# Mutations in a nanobody modelled against fructose-6-phosphate aldolase

The binder covered a surface of helices, loops and short stretches of strand on fructose-6-phosphate aldolase from Aerococcaceae, where lysine and arginine side chains lay among polar, aromatic and aliphatic ones. All structures and binding outcomes described here were computed, and none was tested experimentally.

Target sequence: MKLVLDTANLDKIKDYVAYLPVEGVTTNPSILKKAGKIDVVERLNAIQEVIGADKDLHVQVVAKDYQGIVKDAHDILEAVNDRVCVKIPVNKEGLQAIKTLKAEGVRITATGIYSKIQALLAAELGADFLAPYVNRMLNLDTDPYEVISSVSYQLARTNSATEILAASFKNINQVTSALEAGAQYVTVGDDVVDKFVDNANIQKAVTDFSADWTAIHERDSFV

Starting nanobody (VHH, 125 residues): QVQLVESGGGSVQAGGSLRLSCAASGNTSSIFEMGWFRQGPGKEREGVASIVTWNNFAYYTDSVKGRFTISQDNAKNTIYLQMNSLKPEDTAMYFCAGQDDETDVLKDPSAADYWGRGTQVTVSS

In silico complex, binder last:
Amino acid sequence: MKLVLDTANLDKIKDYVAYLPVEGVTTNPSILKKAGKIDVVERLNAIQEVIGADKDLHVQVVAKDYQGIVKDAHDILEAVNDRVCVKIPVNKEGLQAIKTLKAEGVRITATGIYSKIQALLAAELGADFLAPYVNRMLNLDTDPYEVISSVSYQLARTNSATEILAASFKNINQVTSALEAGAQYVTVGDDVVDKFVDNANIQKAVTDFSADWTAIHERDSFV
Amino acid sequence: QVQLVESGGGSVQAGGSLRLSCAASGNTSSIFEMGWFRQGPGKEREGVASIVTWNNFAYYTDSVKGRFTISQDNAKNTIYLQMNSLKPEDTAMYFCAGQDDETDVLKDPSAADYWGRGTQVTVSS
Repeated sequence: MKLVLDTANLDKIKDYVAYLPVEGVTTNPSILKKAGKIDVVERLNAIQEVIGADKDLHVQVVAKDYQGIVKDAHDILEAVNDRVCVKIPVNKEGLQAIKTLKAEGVRITATGIYSKIQALLAAELGADFLAPYVNRMLNLDTDPYEVISSVSYQLARTNSATEILAASFKNINQVTSALEAGAQYVTVGDDVVDKFVDNANIQKAVTDFSADWTAIHERDSFV
Repeated sequence: QVQLVESGGGSVQAGGSLRLSCAASGNTSSIFEMGWFRQGPGKEREGVASIVTWNNFAYYTDSVKGRFTISQDNAKNTIYLQMNSLKPEDTAMYFCAGQDDETDVLKDPSAADYWGRGTQVTVSS
């Protein structure tokens, strides 16, 4: 599995990279809504520095029409760095932009995927990552795990270099189920990441063991 | 801040049509989804229809499928609800709503980050 963080919170990202195998960070307009354009660029550069130059930073366009999407992509690459994965929602305007930008060698994350046909079209245009929205599909009475497994099979059958970066999670079971279905990457919000190893029963056991040790040996360390 | 302003409500006889509008203003670039809720006399507020702003993907509650159509004009930051074949049970205060969250569909009132003041729709038998 490859873990990506779906947040722009620097303090959280610094904390996670200290103990989790972080492969990158994804952002979106909602995550970045409070920052001005200059603050957004500074934040993105700071995130890239924290995760390391070899880790993927995925930045979503905000324009909705073809020409605006292409301009946003170029502005992002110029302002941040040329290895950024540009996130583009899969619709008519987005597919046209992906086609243009892949011809220029831009790294692309095709996002907002709710269906097999969206994923397969984006992969055929050369998108580097596909981001199916797991919880959104569940809320729309669509089986996201069947979508991921079907797309994963087609990518393997066609020898595609495209990888699945599953997104939109509300709980750990959705994360593990997406991985089991065939996603190579998961991008996870800090509300779900915080629950990966934070179990009240484990915390109580650790506290009880520490209290027992201190009661006997009158110190908090082994030696 | 985001402000949502509804218009187009009114009274109509059963079988008639109305078109609601909701214009968004302020810092709207973060809005991922917009939609309509309604509250009938003595009832809880319920989701009616919603639309994802960047791809037109729509949700409809079962009781309005085939009769109501949600649409948007992104240049105007406006969504519309075309209500056809109206029934007396469609009588309610209709509220525009918006959310920033990309994870949940805008169908439960708790998912909404922004609310309009509402517009009354009355369908007489």

Residues were numbered sequentially along each chain, without an antibody numbering scheme. Each mutant was built from and compared with the incumbent, the best design up to that point.

## D104I/V105F

In this binder, D104I/V105F sharply reduced predicted binding. In CDR3, Asp104 had formed a salt bridge with target Lys170 and hydrogen bonds with Asn135 and Arg136, while Val105 lay against target Asn139 and Leu140. The mutant could not be placed reliably. Losing the carboxylate and enlarging its neighbour were both plausible causes.

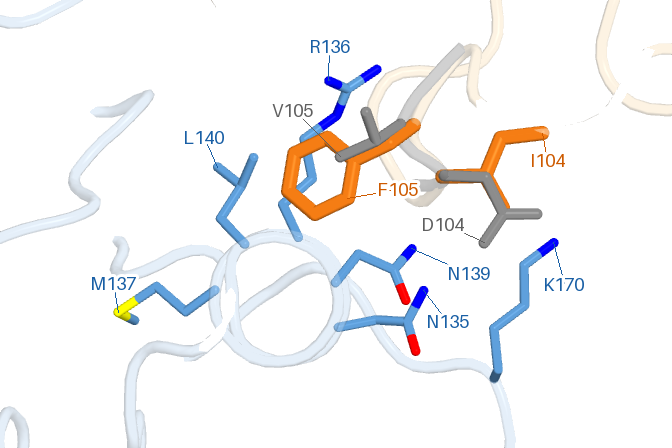
D104I/V105F overlaid on the earlier pose near target Asn135, Arg136, Leu140 and Lys170, with old side chains gray, new ones orange and target residues blue. In every panel, a dashed line is a polar contact in that particular model; a bond that most other predictions lack is treated as absent in the text.

## E33I/T103P

With E33I/T103P in place, predicted binding fell steeply. Glu33 in CDR1 had paired with target Arg136, and the backbone of Thr103 in CDR3 had hydrogen-bonded to target Asn135. Isoleucine carries no charge, and proline constrains the backbone and lacks an amide hydrogen, so either could have accounted for the uncertain pose.

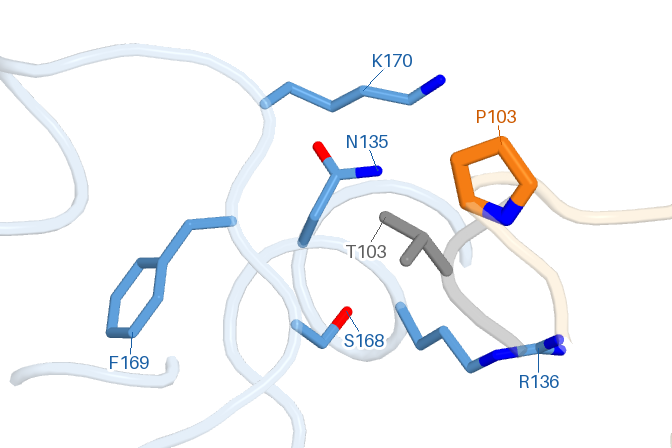
T103P beside target Asn135, Ser168 and Lys170.

## E33G

Our model suggested that E33G severely hindered recognition of the target. Glycine removed the side chain that had formed the salt bridge with target Arg136, and no dependable binding mode emerged. This single mutation implied that the ion pair was an anchor, although added loop flexibility may also have mattered.

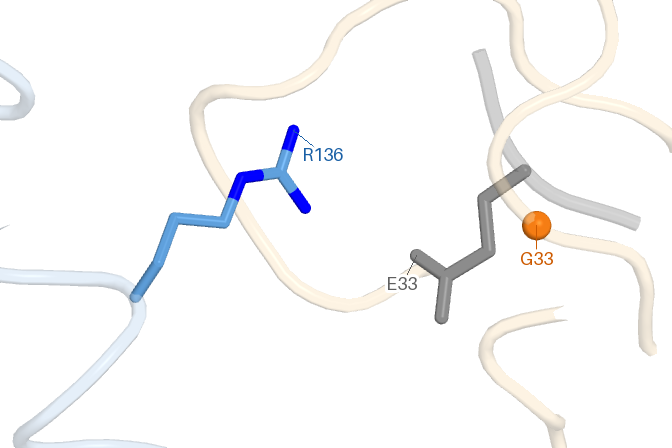
E33G beside target Arg136.

## F32Y/V105M

In this binder, F32Y/V105M greatly reduced predicted binding. Phe32 in CDR1 had rested against target Tyr133 and Arg136, and Val105 against target Asn139 and Leu140. Both replacements were longer and may have crowded these sites, but the model did not settle on a pose that could show this.

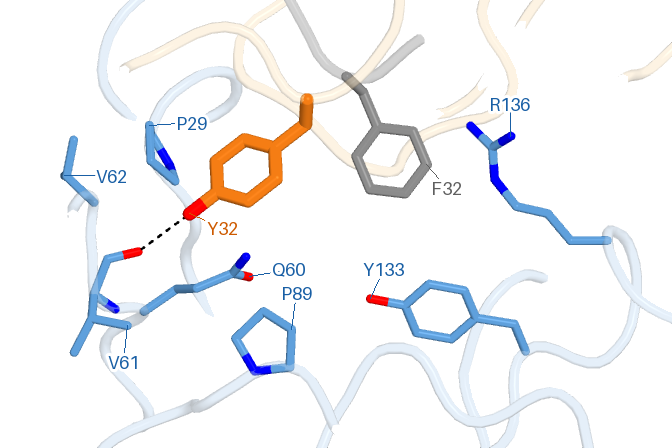
F32Y near target Pro89, Tyr133 and Arg136.

## S30H/E33Q

With S30H/E33Q in place, modelled binding dropped far below the incumbent's. Binder Ser30 in CDR1 had touched target Lys33, and the mutant's placement was unresolved. Glutamine kept the size of Glu33 without its charge, consistent with a need for an acid opposite target Arg136, although the bulkier histidine could have contributed.

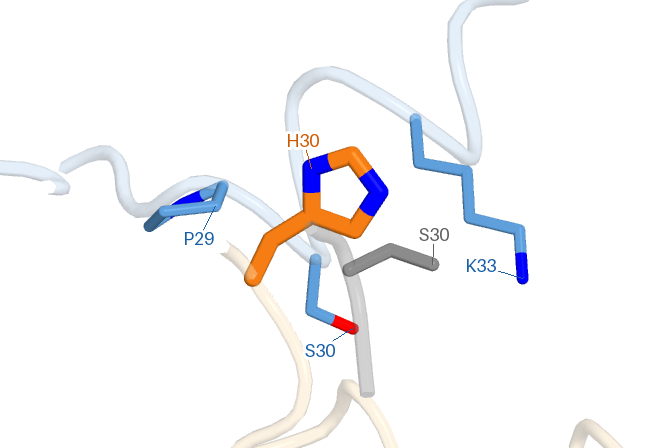
S30H near target Pro29, Ser30 and Lys33.

## V105R

Our model suggested that V105R strongly hindered recognition of the target. Valine had fitted against target Asn139 and Leu140, whereas the arginine mutant had no credible pose. A long, positive side chain probably suited neither the nonpolar leucine nor the nearby target Arg136.

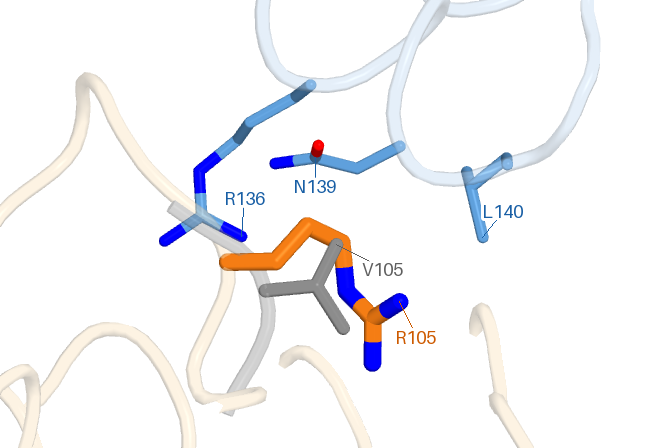
V105R near target Arg136, Asn139 and Leu140.

## D104W/Y114F

In this binder, D104W/Y114F reduced predicted binding. Tryptophan could not reproduce the salt bridge from Asp104 to target Lys170, and phenylalanine removed the hydroxyl of binder Tyr114, a CDR3 residue that had only grazed target Lys33. The resulting complex was poorly defined. The lost acid seemed the likelier cause, but it was not tested alone.

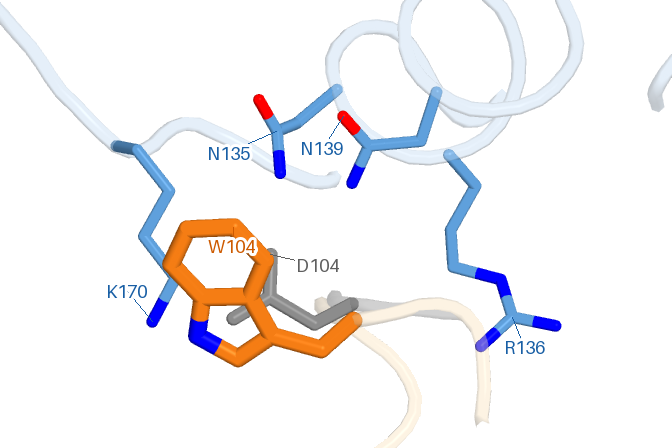
D104W near target Asn135, Arg136 and Lys170.

## V52E

With V52E in place, predicted binding rose. Val52 in CDR2 had scarcely reached target Tyr114 and Arg136. The longer glutamate lay against both, hydrogen-bonding to the tyrosine and forming a salt bridge with the arginine, which plausibly explained the gain. Nearby, binder Trp54 exchanged contact with target Gly112 for Lys64, and the Val105 backbone gained a hydrogen bond to target Asn139, while that of Asp101 lost one to Arg136. This mutant became the incumbent.

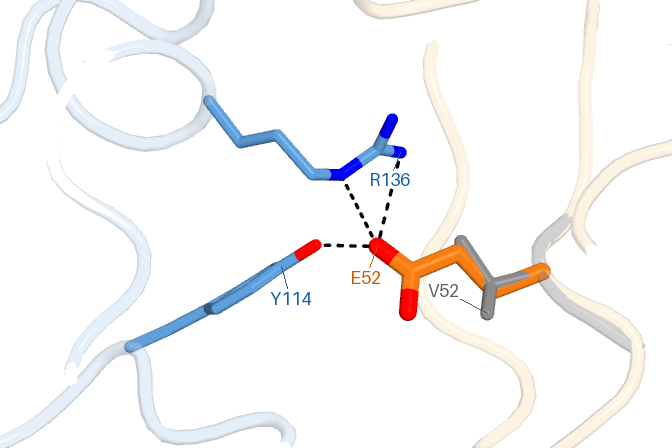
V52E beside target Tyr114 and Arg136.

## Y59L/D100L

Our model suggested that Y59L/D100L badly hindered recognition of the target. Tyr59 in CDR2 had only brushed target Leu140, but Asp100 in CDR3 had formed a salt bridge with target Lys33 and a backbone hydrogen bond to target Ser30. No reliable pose remained, perhaps because leucine left the lysine without its charged partner, though Y59L may have shared responsibility.

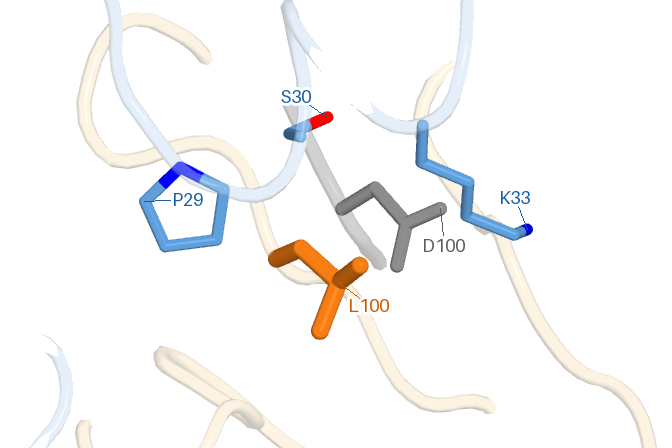
D100L near target Pro29, Ser30 and Lys33.

## S30T/E33Y

In this binder, S30T/E33Y greatly weakened predicted binding. Binder Ser30 had hydrogen-bonded to target Lys33 in the incumbent, and threonine retained a hydroxyl, whereas tyrosine could not replace the charge of Glu33 opposite target Arg136. The pose was again uncertain, suggesting that the acquired Glu52 could not stand in for Glu33.

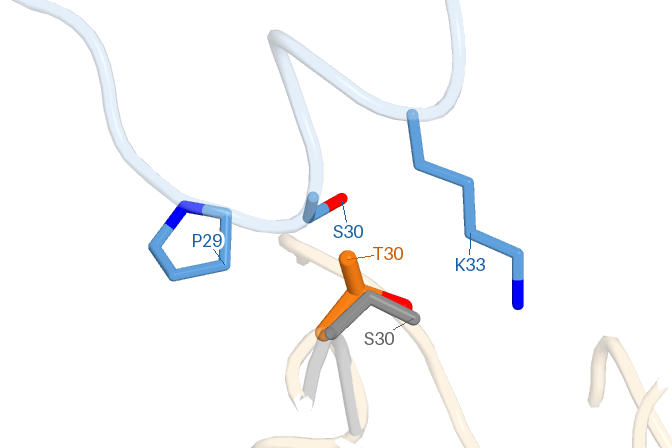
S30T overlaid on the earlier pose near target Pro29, Ser30 and Lys33.

## S29W

With S29W in place, predicted binding stayed roughly level. Ser29 in CDR1 had made only glancing contact with target Pro29 and Val62. Tryptophan settled against target Pro29 and Lys33, but the contacts did not explain why this brought no benefit. The mutation was not retained.

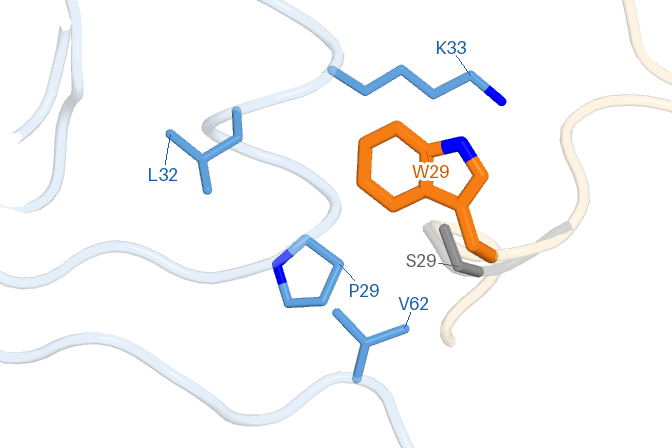
S29W near target Pro29, Lys33 and Val62.

## N55V/T103V

Our model suggested that N55V/T103V enhanced recognition of the target. Asn55 in CDR2 had lain at the margin of target Asn91 and Gly112, whereas valine nestled against target Pro89 and Tyr114, a good match for a nonpolar side chain. Val103, similar in shape to threonine, preserved the backbone hydrogen bonds to target Asn135 and Ser168 and packed more closely on the serine. Binder Thr53 gained a hydrogen bond to target Lys64, although Glu52 lost its salt bridge. Better packing probably helped, but neither mutation could be credited alone. Both were carried forward.

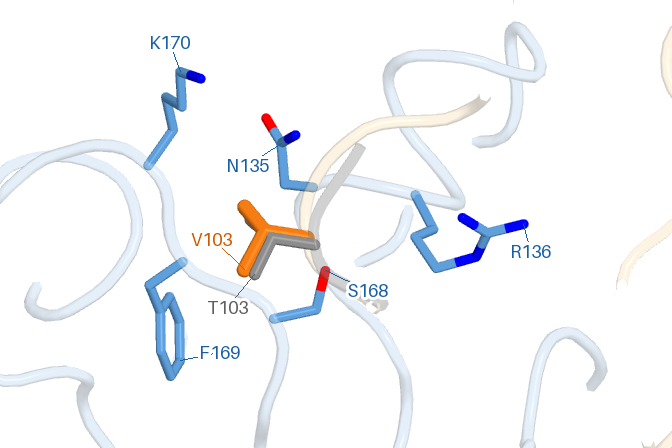
T103V beside target Asn135, Ser168 and Lys170.

## N27V/F57L

In this binder, N27V/F57L boosted predicted binding. Position 27 in CDR1 remained on the fringe of target Lys33. In CDR2, Phe57 had contacted target Tyr114, and leucine kept that contact while also reaching target Leu140. The branched side chain may have fitted better between these hydrophobic residues, though its effect was not isolated. The pair joined the incumbent.

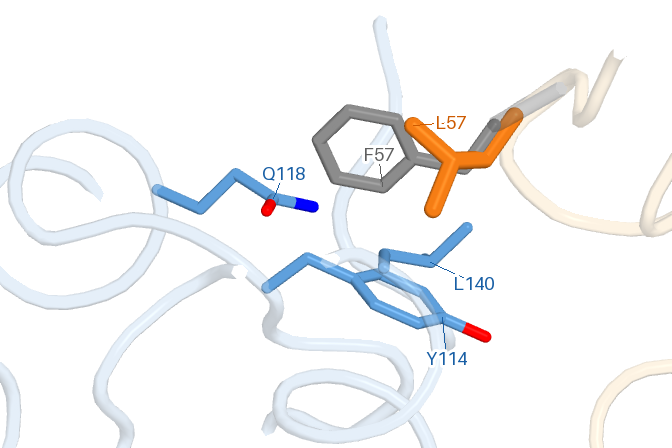
F57L near target Tyr114, Gln118 and Leu140.

## F32D/T53D

With F32D/T53D in place, predicted binding fell sharply. Asp53 in CDR2 turned threonine's hydrogen bond with target Lys64 into a salt bridge, but Asp32 made no persistent contact where phenylalanine had covered target Tyr133 and Arg136. Binder Trp54 and Val55 also lost contact with target Val62 and Gly112, respectively. The missing aromatic ring probably outweighed the new ion pair and some added CDR3 packing.

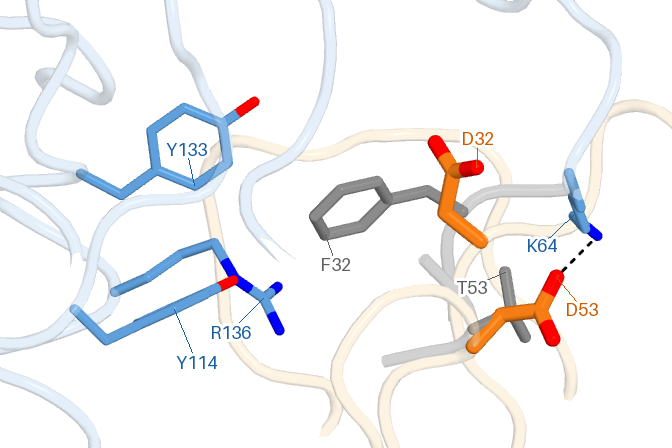
F32D/T53D near target Lys64, Tyr133 and Arg136.

## E102Q/V105S

Our model suggested that E102Q/V105S hindered recognition of the target. In CDR3, Gln102 kept glutamate's hydrogen bonds to target Asn28 and Tyr133 and added others to Asp6 and Ser168. Ser105 hydrogen-bonded to target Asn139 but gave up valine's packing against Arg136 and Leu140. Binder Thr53, Val103 and Asp104 also lost hydrogen bonds. The new polar contacts apparently failed to compensate, and the removal of the Glu102 charge may have contributed.

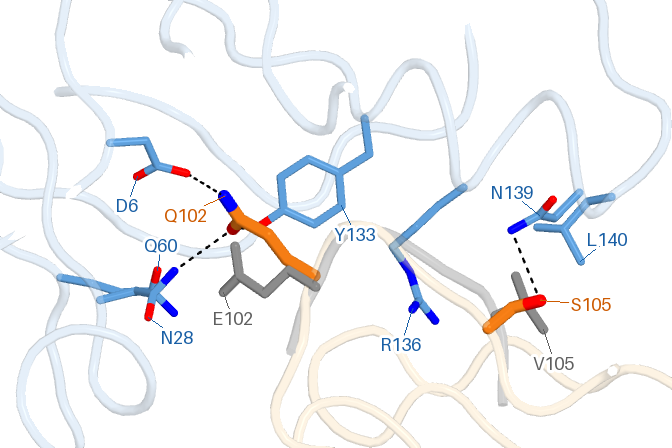
E102Q/V105S near target Asp6, Asn28, Tyr133, Asn139 and Leu140.

## The final design and what the target favored

The best design combined N27V, V52E, N55V, F57L and T103V. It had a confidently modelled interface and was predicted to bind far better than the starting nanobody.

Final sequence: QVQLVESGGGSVQAGGSLRLSCAASGVTSSIFEMGWFRQGPGKEREGVASIETWVNLAYYTDSVKGRFTISQDNAKNTIYLQMNSLKPEDTAMYFCAGQDDEVDVLKDPSAADYWGRGTQVTVSS

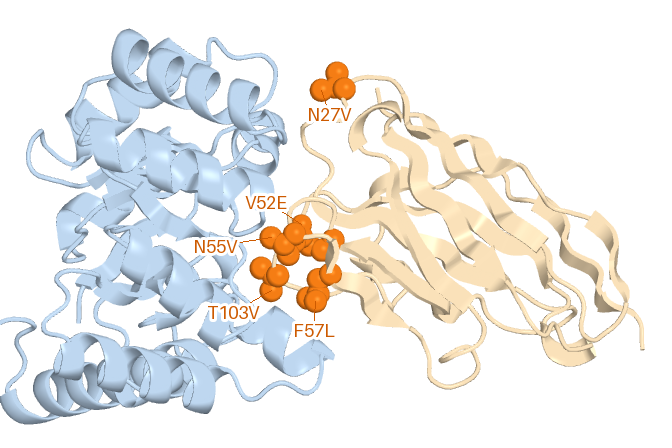
The final complex, with the target pale blue, the binder pale orange and side chains that differ from the start as orange spheres.

The predictions favored acids facing the target's basic residues: binder Glu33 at Arg136, Asp104 at Lys170 and Asp100 at Lys33. The evidence was clearest for Glu33, since the others were replaced only in double mutants. Glutamate also helped at position 52, although its salt bridge did not persist.

Around these charges, the predictions favored close nonpolar packing: binder Phe32 on target Tyr133 and Arg136, Val55 and Leu57 around target Tyr114, and Val105 on target Leu140. Trp54, which was never varied, lay on target Val62, Lys64 and Pro89. Valine suited position 103, where the backbone supplied the hydrogen bonds.

The modelling argued against removing the anchoring acids, replacing Phe32, placing proline at 103, or making position 105 longer, positive or polar, although several of these changes were seen only in pairs. Extra bulk at position 29 offered no predicted advantage.